Substitutions in a minibinder against an ImmA/IrrE family metallo-endopeptidase

The target was an ImmA/IrrE family metallo-endopeptidase from Bacillaceae, possibly a single domain of it. Its site combined largely hydrophobic strands with proline-rich loops and a few charged side chains. Nothing was measured experimentally; all structures and binding effects were computational predictions.

Target: MRSIETSQLLKVALDEGIVIEYWDFPPPLEAVYLFEPGLPPNIGLSKRILETPAYFRCVLAEELGHHFTTVGPCISRQTMSYHERLNVSKVEYKAMKWAAEFLIPFKDIKRAVLWECYWTQYHLAEYFDVTLEMIKFRLGLPDVIELVKYTKAAKYG

Starting binder, with 63 residues and two helices: MKKITAEEFREAFREFWEQNYARISEYLYRNFPDDDDDDDDLDEAIQAVADWLRDFIREYAAR

Predicted structure:
Amino acid sequence: MRSIETSQLLKVALDEGIVIEYWDFPPPLEAVYLFEPGLPPNIGLSKRILETPAYFRCVLAEELGHHFTTVGPCISRQTMSYHERLNVSKVEYKAMKWAAEFLIPFKDIKRAVLWECYWTQYHLAEYFDVTLEMIKFRLGLPDVIELVKYTKAAKYG
Amino acid sequence: MKKITAEEFREAFREFWEQNYARISEYLYRNFPDDDDDDDDLDEAIQAVADWLRDFIREYAAR
């Protein structure tokens, strides 16, 4: 199974009528999602993230998550340049959950776990071509927690 | 609220960032946390920028 490609994310945006623009945002701003009733939805992306494809996909997926789960403007900042201890609002959590499930579908992470004798967060990040932080978030969701418990039991049962 | 085209919206968005880059950059910089502070002040500053953008777009759409 292959990772989600950047072009798949761009197609989702196109199908939703989202306008994507690239800007020179001041640090630490990485992206903005803007939707107001009566206006087209818009995602602005920092030009700085274009050279890091895995990070770019994570940022773009989060903005798409805001589109599908949030109303009103949202500005994303670099989250990996600070502590791993993030306080997230319910709004941000929903967008991150959407992004993680899109980039790392349950069926694909299930297959990766079942076909490997062992796995690490590094192996998964490499396999899905996403950031380590995105993997950490995905592994903390209930469906993956249950998968890991089930897989361990099945291997020795 | 008056409808605007996707192109008009794109232009308003571009205009906001071009007009406000230096102001936003300085504002965010002043709110960076010290070594042992959390980033609540930065989060509040980012939210303020989001509000400025929304107000700008709404004013542009009302023209």

Each mutant was made from the best design so far, the parent, and compared with it. All substitutions were in the binder.

The first mutant combined p.Phe9Gly, p.Arg54Ile and p.Ile57Gln. Phe9 had rested on target Leu34, Leu39, Pro40 and Asn42, Arg54 had touched target Glu36 and Pro73, and Ile57 had grazed the same leucines. With these substitutions, predicted affinity fell. No reliable pose emerged, perhaps because glycine and glutamine left the leucines poorly covered.

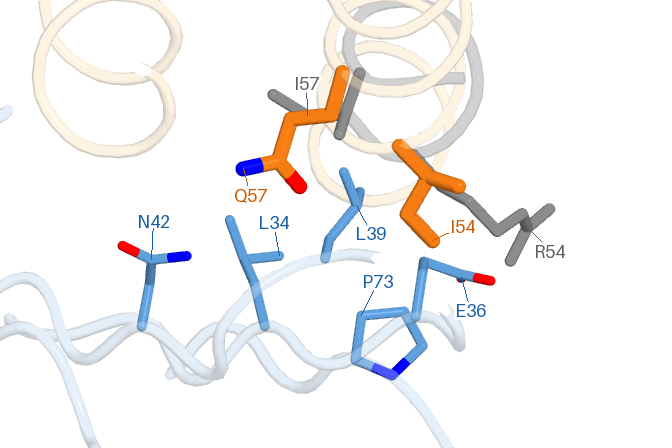
Substitutions p.Arg54Ile and p.Ile57Gln near target Leu34, Glu36, Leu39 and Pro73, with old side chains gray, new ones orange and target residues blue. Throughout, dashed lines are the polar contacts of just the one model drawn; the text goes by what most predictions agree on, which may be fewer bonds.

Next came p.Phe9Asp, p.Trp17Phe and p.Leu42Ala. Besides the Phe9 patch, these involved target Phe25, Pro26 and Leu29 under Trp17, and target Pro28 and Arg77 under Leu42. The model indicated a much weaker interface. The pose was uncertain; burying a carboxylate while shrinking two hydrophobic side chains was probably costly.

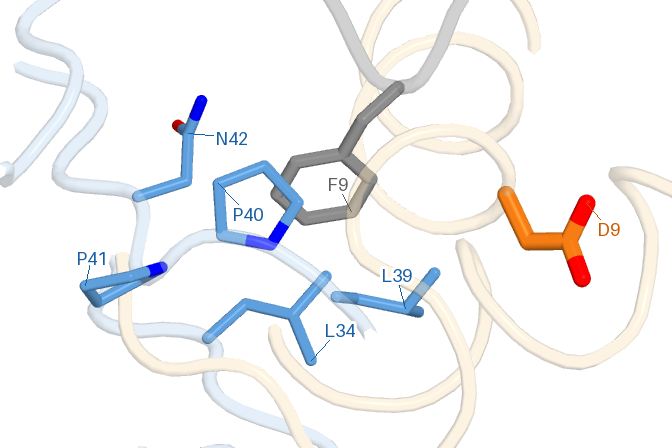
Substitution p.Phe9Asp, overlaid on the parent's pose, near target Leu34, Leu39, Pro40 and Asn42.

In p.Ala6Ser, p.Pro33Met and p.Arg58Lys, Ala6 had brushed target Val19 and Pro40, Pro33 had lacked a steady partner, and Arg58 had formed a salt bridge with target Glu36. When these entered the parent, predicted binding declined. Ser6 and Met33 added no contacts and Lys58 scarcely reached Glu36, suggesting that the bridge depended on arginine's reach.

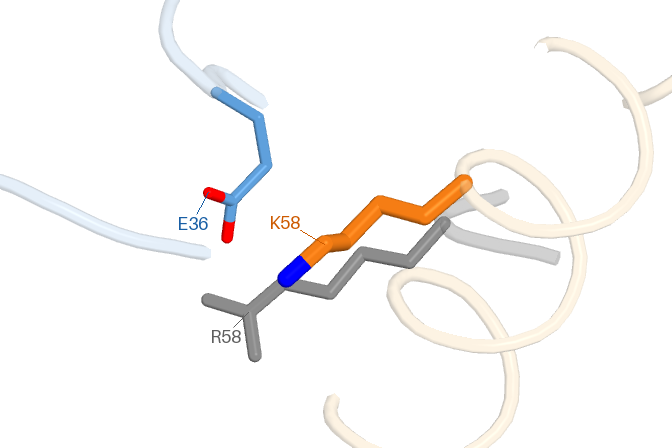
Substitution p.Arg58Lys beside target Glu36.

The pair p.Ala22Pro and p.Ile57Leu replaced a first-helix alanine with no steady target contact and the isoleucine skimming target Leu34 and Leu39. The computed change in binding was a decrease. Leu57 settled against both leucines, but binder Tyr21 lost target Asp24. Proline may have distorted the helix enough to outweigh the added packing.

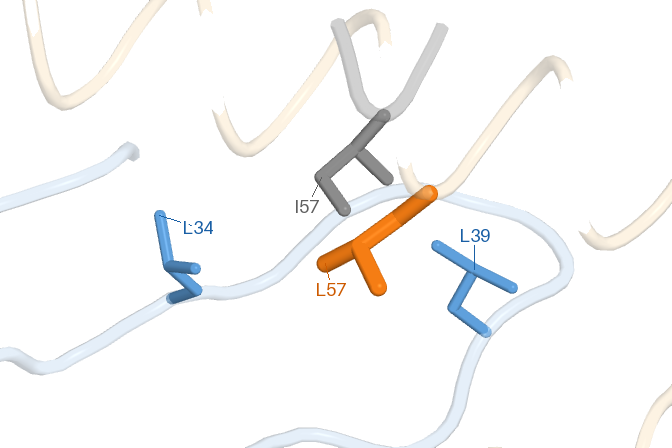
Substitution p.Ile57Leu beside target Leu34 and Leu39.

Another mutant carried p.Leu28Ile and p.Ala61Lys. Leu28 had lain against target Pro28 and Leu29, while Ala61 had no regular partner. The prediction was impaired binding. No dependable pose was available to explain it, although beta-branched isoleucine may have fitted the loop less well.

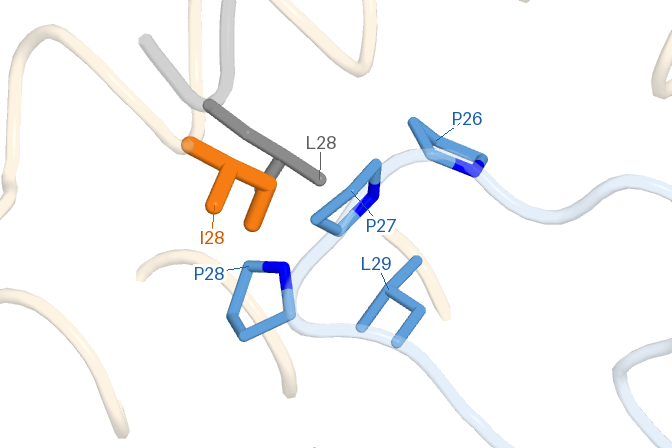
Substitution p.Leu28Ile by the target loop from Pro26 to Leu29.

The set p.Leu28Ala, p.Phe32Arg and p.Pro33Glu altered Leu28 again, along with Phe32, which also covered target Pro28, and the partnerless Pro33. Expected affinity dropped sharply. The binder could not be placed reliably, plausibly because the target proline had lost much of its nonpolar cover.

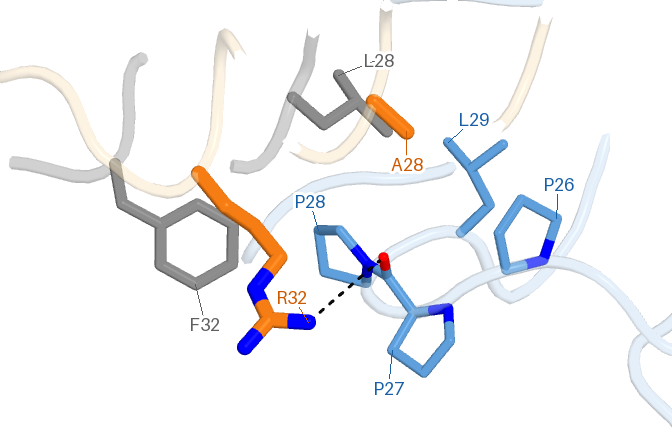
Substitutions p.Leu28Ala and p.Phe32Arg near target Pro28 and Leu29.

Then p.Arg10Glu, p.Pro33Leu and p.Asp39Tyr were combined. Arg10 had formed a salt bridge with target Glu21, Asp39 another with target Arg77, and Pro33 had no lasting contact. The modelled interface weakened greatly. The pose was unresolved, but neither bridge remained chemically possible, and Glu10 would probably have repelled target Glu21.

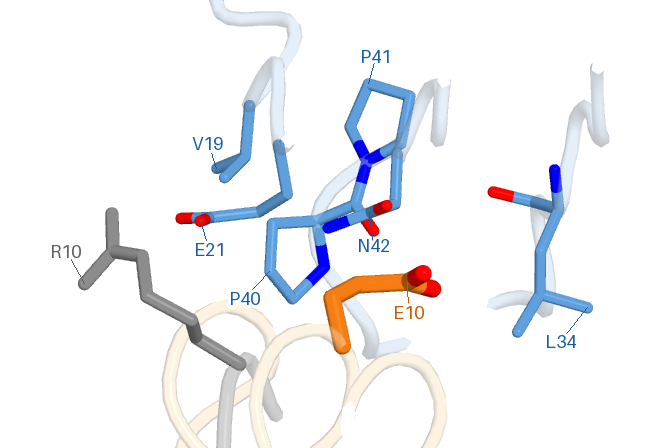
Substitution p.Arg10Glu, overlaid on the parent's pose, near target Val19 and Glu21.

The substitutions p.Ile4Thr, p.Tyr21Arg and p.Leu53Ala replaced residues touching, respectively, target Leu39, target Asp24 through Pro26, and target Leu34. Once they were introduced, predicted binding declined. No trustworthy pose resulted; each had reduced hydrophobic surface, so the blame could have been shared.

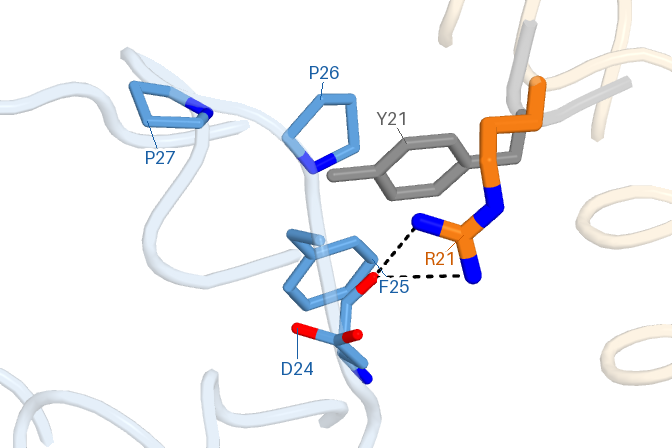
Substitution p.Tyr21Arg near target Asp24, Phe25 and Pro26.

The following mutant paired p.Leu28Lys, over target Pro28 and Leu29, with p.Ala50Val, where alanine had met target Ile75. The computed effect on binding was a large decrease. Placement was again uncertain. A charge against the nonpolar loop was a likely cause, though valine also suits helices poorly.

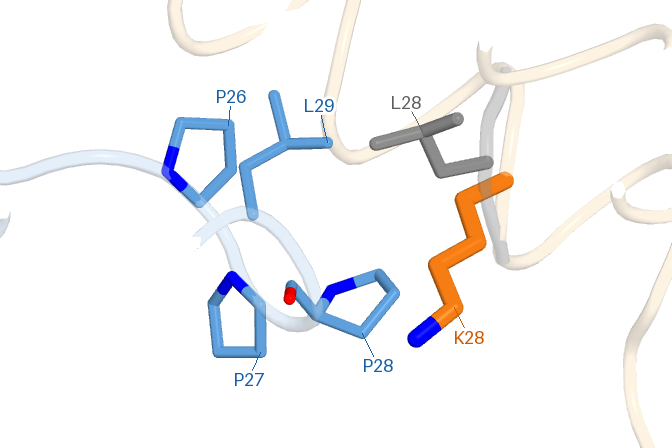
Substitution p.Leu28Lys, overlaid on the parent's pose, near target Pro28 and Leu29.

In p.Phe9Trp, p.Arg10Lys and p.Arg14Lys, the old residues had touched the target's Leu34 and Leu39 patch, Glu21 and Trp23, respectively. The model returned essentially unaltered binding, and the parent stayed. Trp9 exchanged target Leu39 for Val19, Lys10 kept the salt bridge, and Lys14 still lay on Trp23. Preserving hydrophobic bulk and positive charge apparently sufficed.

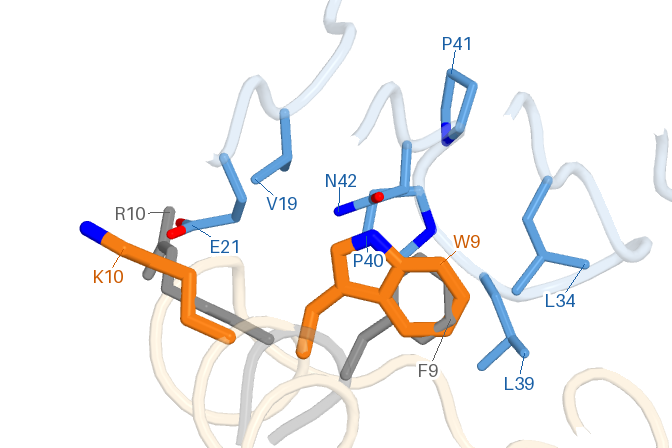
Substitutions p.Phe9Trp and p.Arg10Lys near target Val19, Glu21, Leu34 and Pro40.

Next were p.Phe13Tyr, p.Leu42Phe and p.Ala50Gly. Phe13 had sat against target Trp23, Val32 and Gly44, Leu42 against target Pro28 and Arg77, and Ala50 against target Ile75. Predicted affinity fell. Without a reliable pose, a buried hydroxyl, a crowded ring and a helix loosened by glycine all remained possible causes.

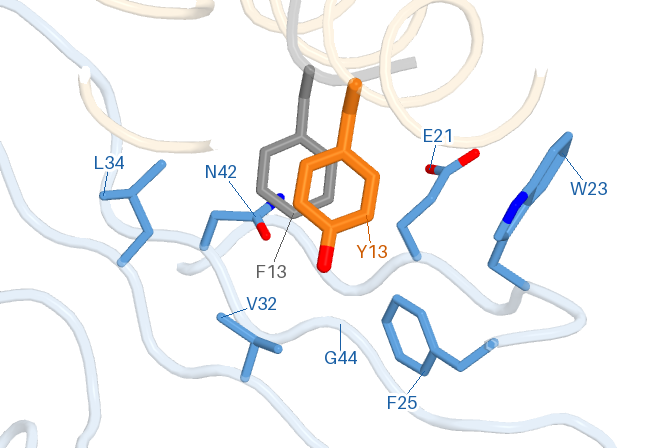
Substitution p.Phe13Tyr near target Trp23, Val32 and Gly44.

The combination p.Ile4Leu, p.Phe13Ser and p.Asp39Asn changed the contact with target Leu39, the ring beside target Trp23 and the bridge to target Arg77. The model indicated a far weaker interface. The pose was unsettled; small, polar serine probably left a hydrophobic hollow unfilled.

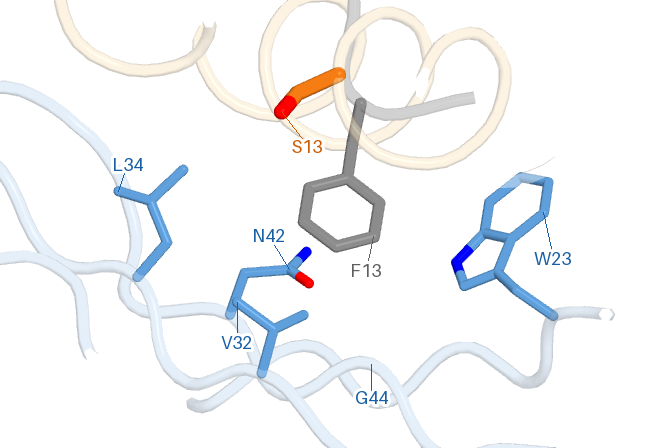
Substitution p.Phe13Ser, overlaid on the parent's pose, near target Trp23, Val32 and Leu34.

Then p.Ile4Leu was paired with p.Ala61Arg. Ile4 had leaned on target Leu39, and Ala61 had made no steady contact. When both entered the parent, predicted binding improved greatly, and this mutant became the parent. Leu4 retained Leu39 and formed a backbone-to-backbone hydrogen bond with target Gly38. Arg61 made a salt bridge to target Glu36, hydrogen-bonded to the backbone of target Pro37, and lay along Gly38 and Leu39, while binder Arg54 released Glu36. Both ends of the binder now held this loop, a likely source of the gain, though neither substitution was tested alone.

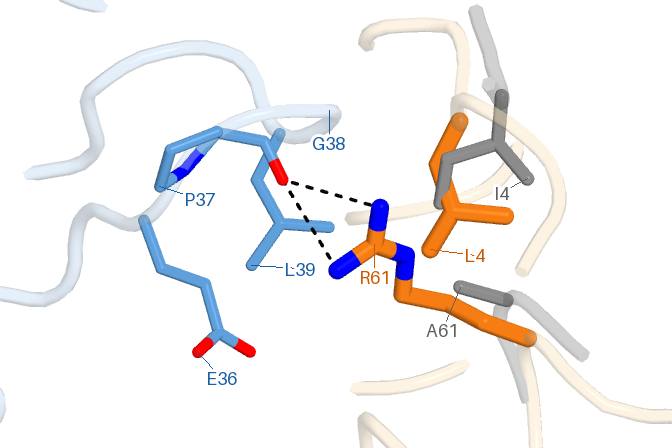
Substitutions p.Ile4Leu and p.Ala61Arg by the target loop from Glu36 to Leu39.

On this parent, p.Arg14Lys and p.Asp39Asn replaced the arginine on target Trp23 and the aspartate paired with target Arg77. Computed binding showed no real change, and the parent was kept. Both contacts persisted, but without the salt bridge. That bridge therefore seemed dispensable here, which pointed further toward Ser13 in the earlier mutant containing Asn39.

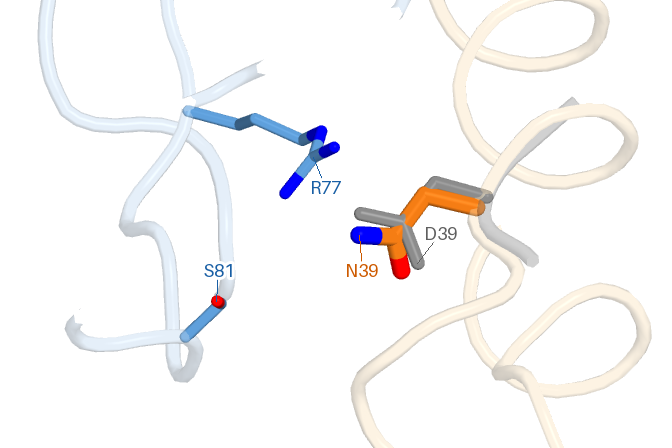
Substitution p.Asp39Asn near target Arg77 and Ser81.

The next mutant held p.Phe9Leu, p.Phe13Met and p.Val49Ile. Phe9 had covered its usual patch, Phe13 now met target Trp23, Phe25 and Val32, and Val49 touched target Ile75. The prediction was improved binding, and all three were carried forward. Leu9 and Ile49 kept the same partners, Met13 retained only Trp23, and binder Asp43 gained a bridge to target Arg85, while binder Trp17 and Phe32 lost target Leu29 and Pro28, respectively. The contacts did not clearly explain the gain; the aliphatic side chains may simply have fitted better.

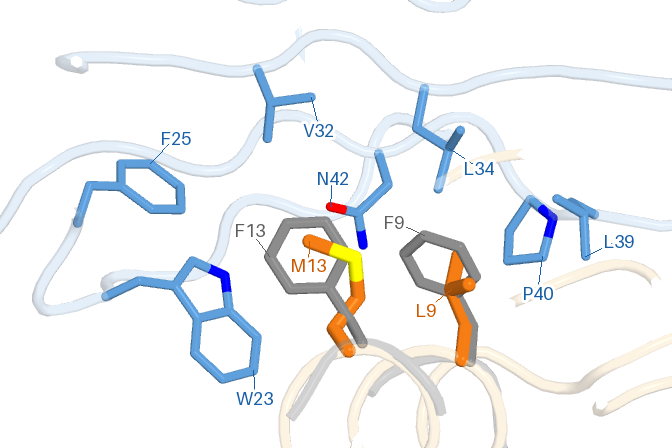
Substitutions p.Phe9Leu and p.Phe13Met near target Trp23, Val32, Leu34 and Leu39.

Then came p.Phe32Met, p.Ala50Leu and p.Arg54Leu. Phe32 now lacked a steady partner, Ala50 touched target Ile75, and Arg54 touched target Pro73. With these, predicted affinity rose, giving a new parent. Met32 reached target Pro28 and Met80, Leu50 spanned target Pro73, Cys74 and Ile75, and Leu54 stayed on Pro73. Binder Trp17 regained target Leu29, while the bridge to target Arg85 disappeared. Broader nonpolar coverage probably helped. Leucine also suits helices better than the valine and isoleucine tried earlier at 50 and 54, though other substitutions clouded that comparison.

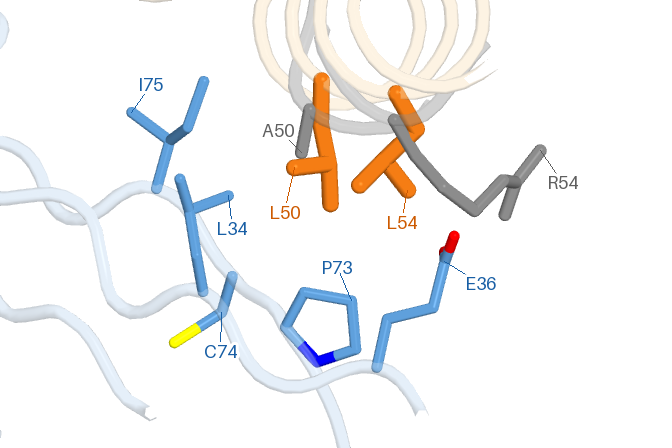
Substitutions p.Ala50Leu and p.Arg54Leu near target Pro73, Cys74 and Ile75.

In p.Thr5Asp, p.Met13Leu and p.Asp43Leu, Thr5 had grazed target Pro40, Met13 now lay on target Trp23 and Leu34, and Asp43 had a salt bridge with target Arg77. The modelled interface was about as strong as before, so the parent remained. Asp5 and Leu13 kept the old contacts, Leu43 hardly met Arg77, and binder Met32 lost target Met80. Leucine seemed an adequate stand-in at 13, and this bridge also appeared expendable.

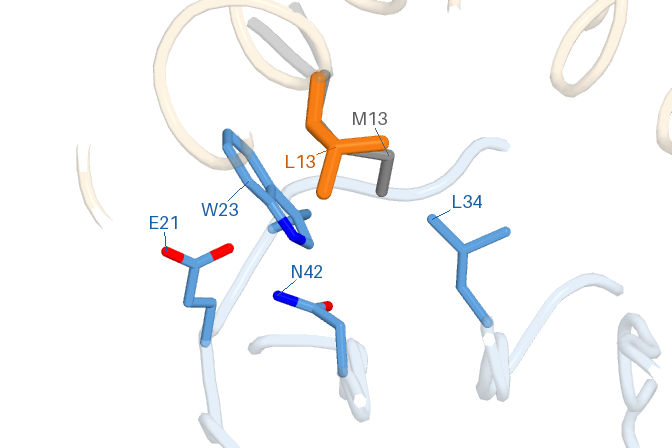
Substitution p.Met13Leu near target Trp23 and Leu34.

The best design carried p.Ile4Leu, p.Phe9Leu, p.Phe13Met, p.Phe32Met, p.Val49Ile, p.Ala50Leu, p.Arg54Leu and p.Ala61Arg. It was predicted to bind far better than the start, with a confidently modelled interface.

Final binder: MKKLTAEELREAMREFWEQNYARISEYLYRNMPDDDDDDDDLDEAIQAILDWLLDFIREYRAR

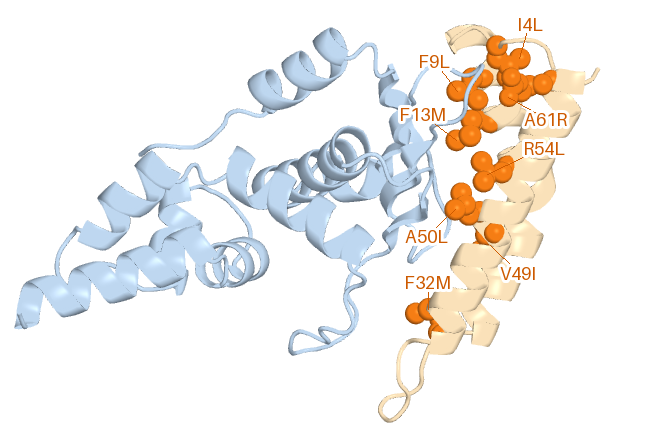
The final complex, with the target pale blue, the binder pale orange and side chains that differ from the start as orange spheres.

Overall, the predictions favored broad hydrophobic coverage. They favored sizeable nonpolar side chains at binder positions 9 and 13, facing target Trp23, Leu34 and Leu39, with no need for aromatic rings. Binder Trp17, Tyr21, Leu28, Met32 and Leu42 covered the target loop from Phe25 to Leu29, while Ile46, Ile49, Leu50 and Leu54 covered target Pro73 to Ile75. The largest predicted gain came with Leu4 and Arg61 together on the target loop from Glu36 to Leu39.

Among charges, the predictions favored arginine or lysine at binder position 10 for target Glu21, and arginine at 58 and 61 for target Glu36; either bridge to target Arg77 seemed optional. They disfavored mutants with small or polar residues at 9 or 13, replacements of Leu28, an acid facing target Glu21, or proline or glycine within a helix. Because substitutions always came in groups, each single-position preference remained an inference.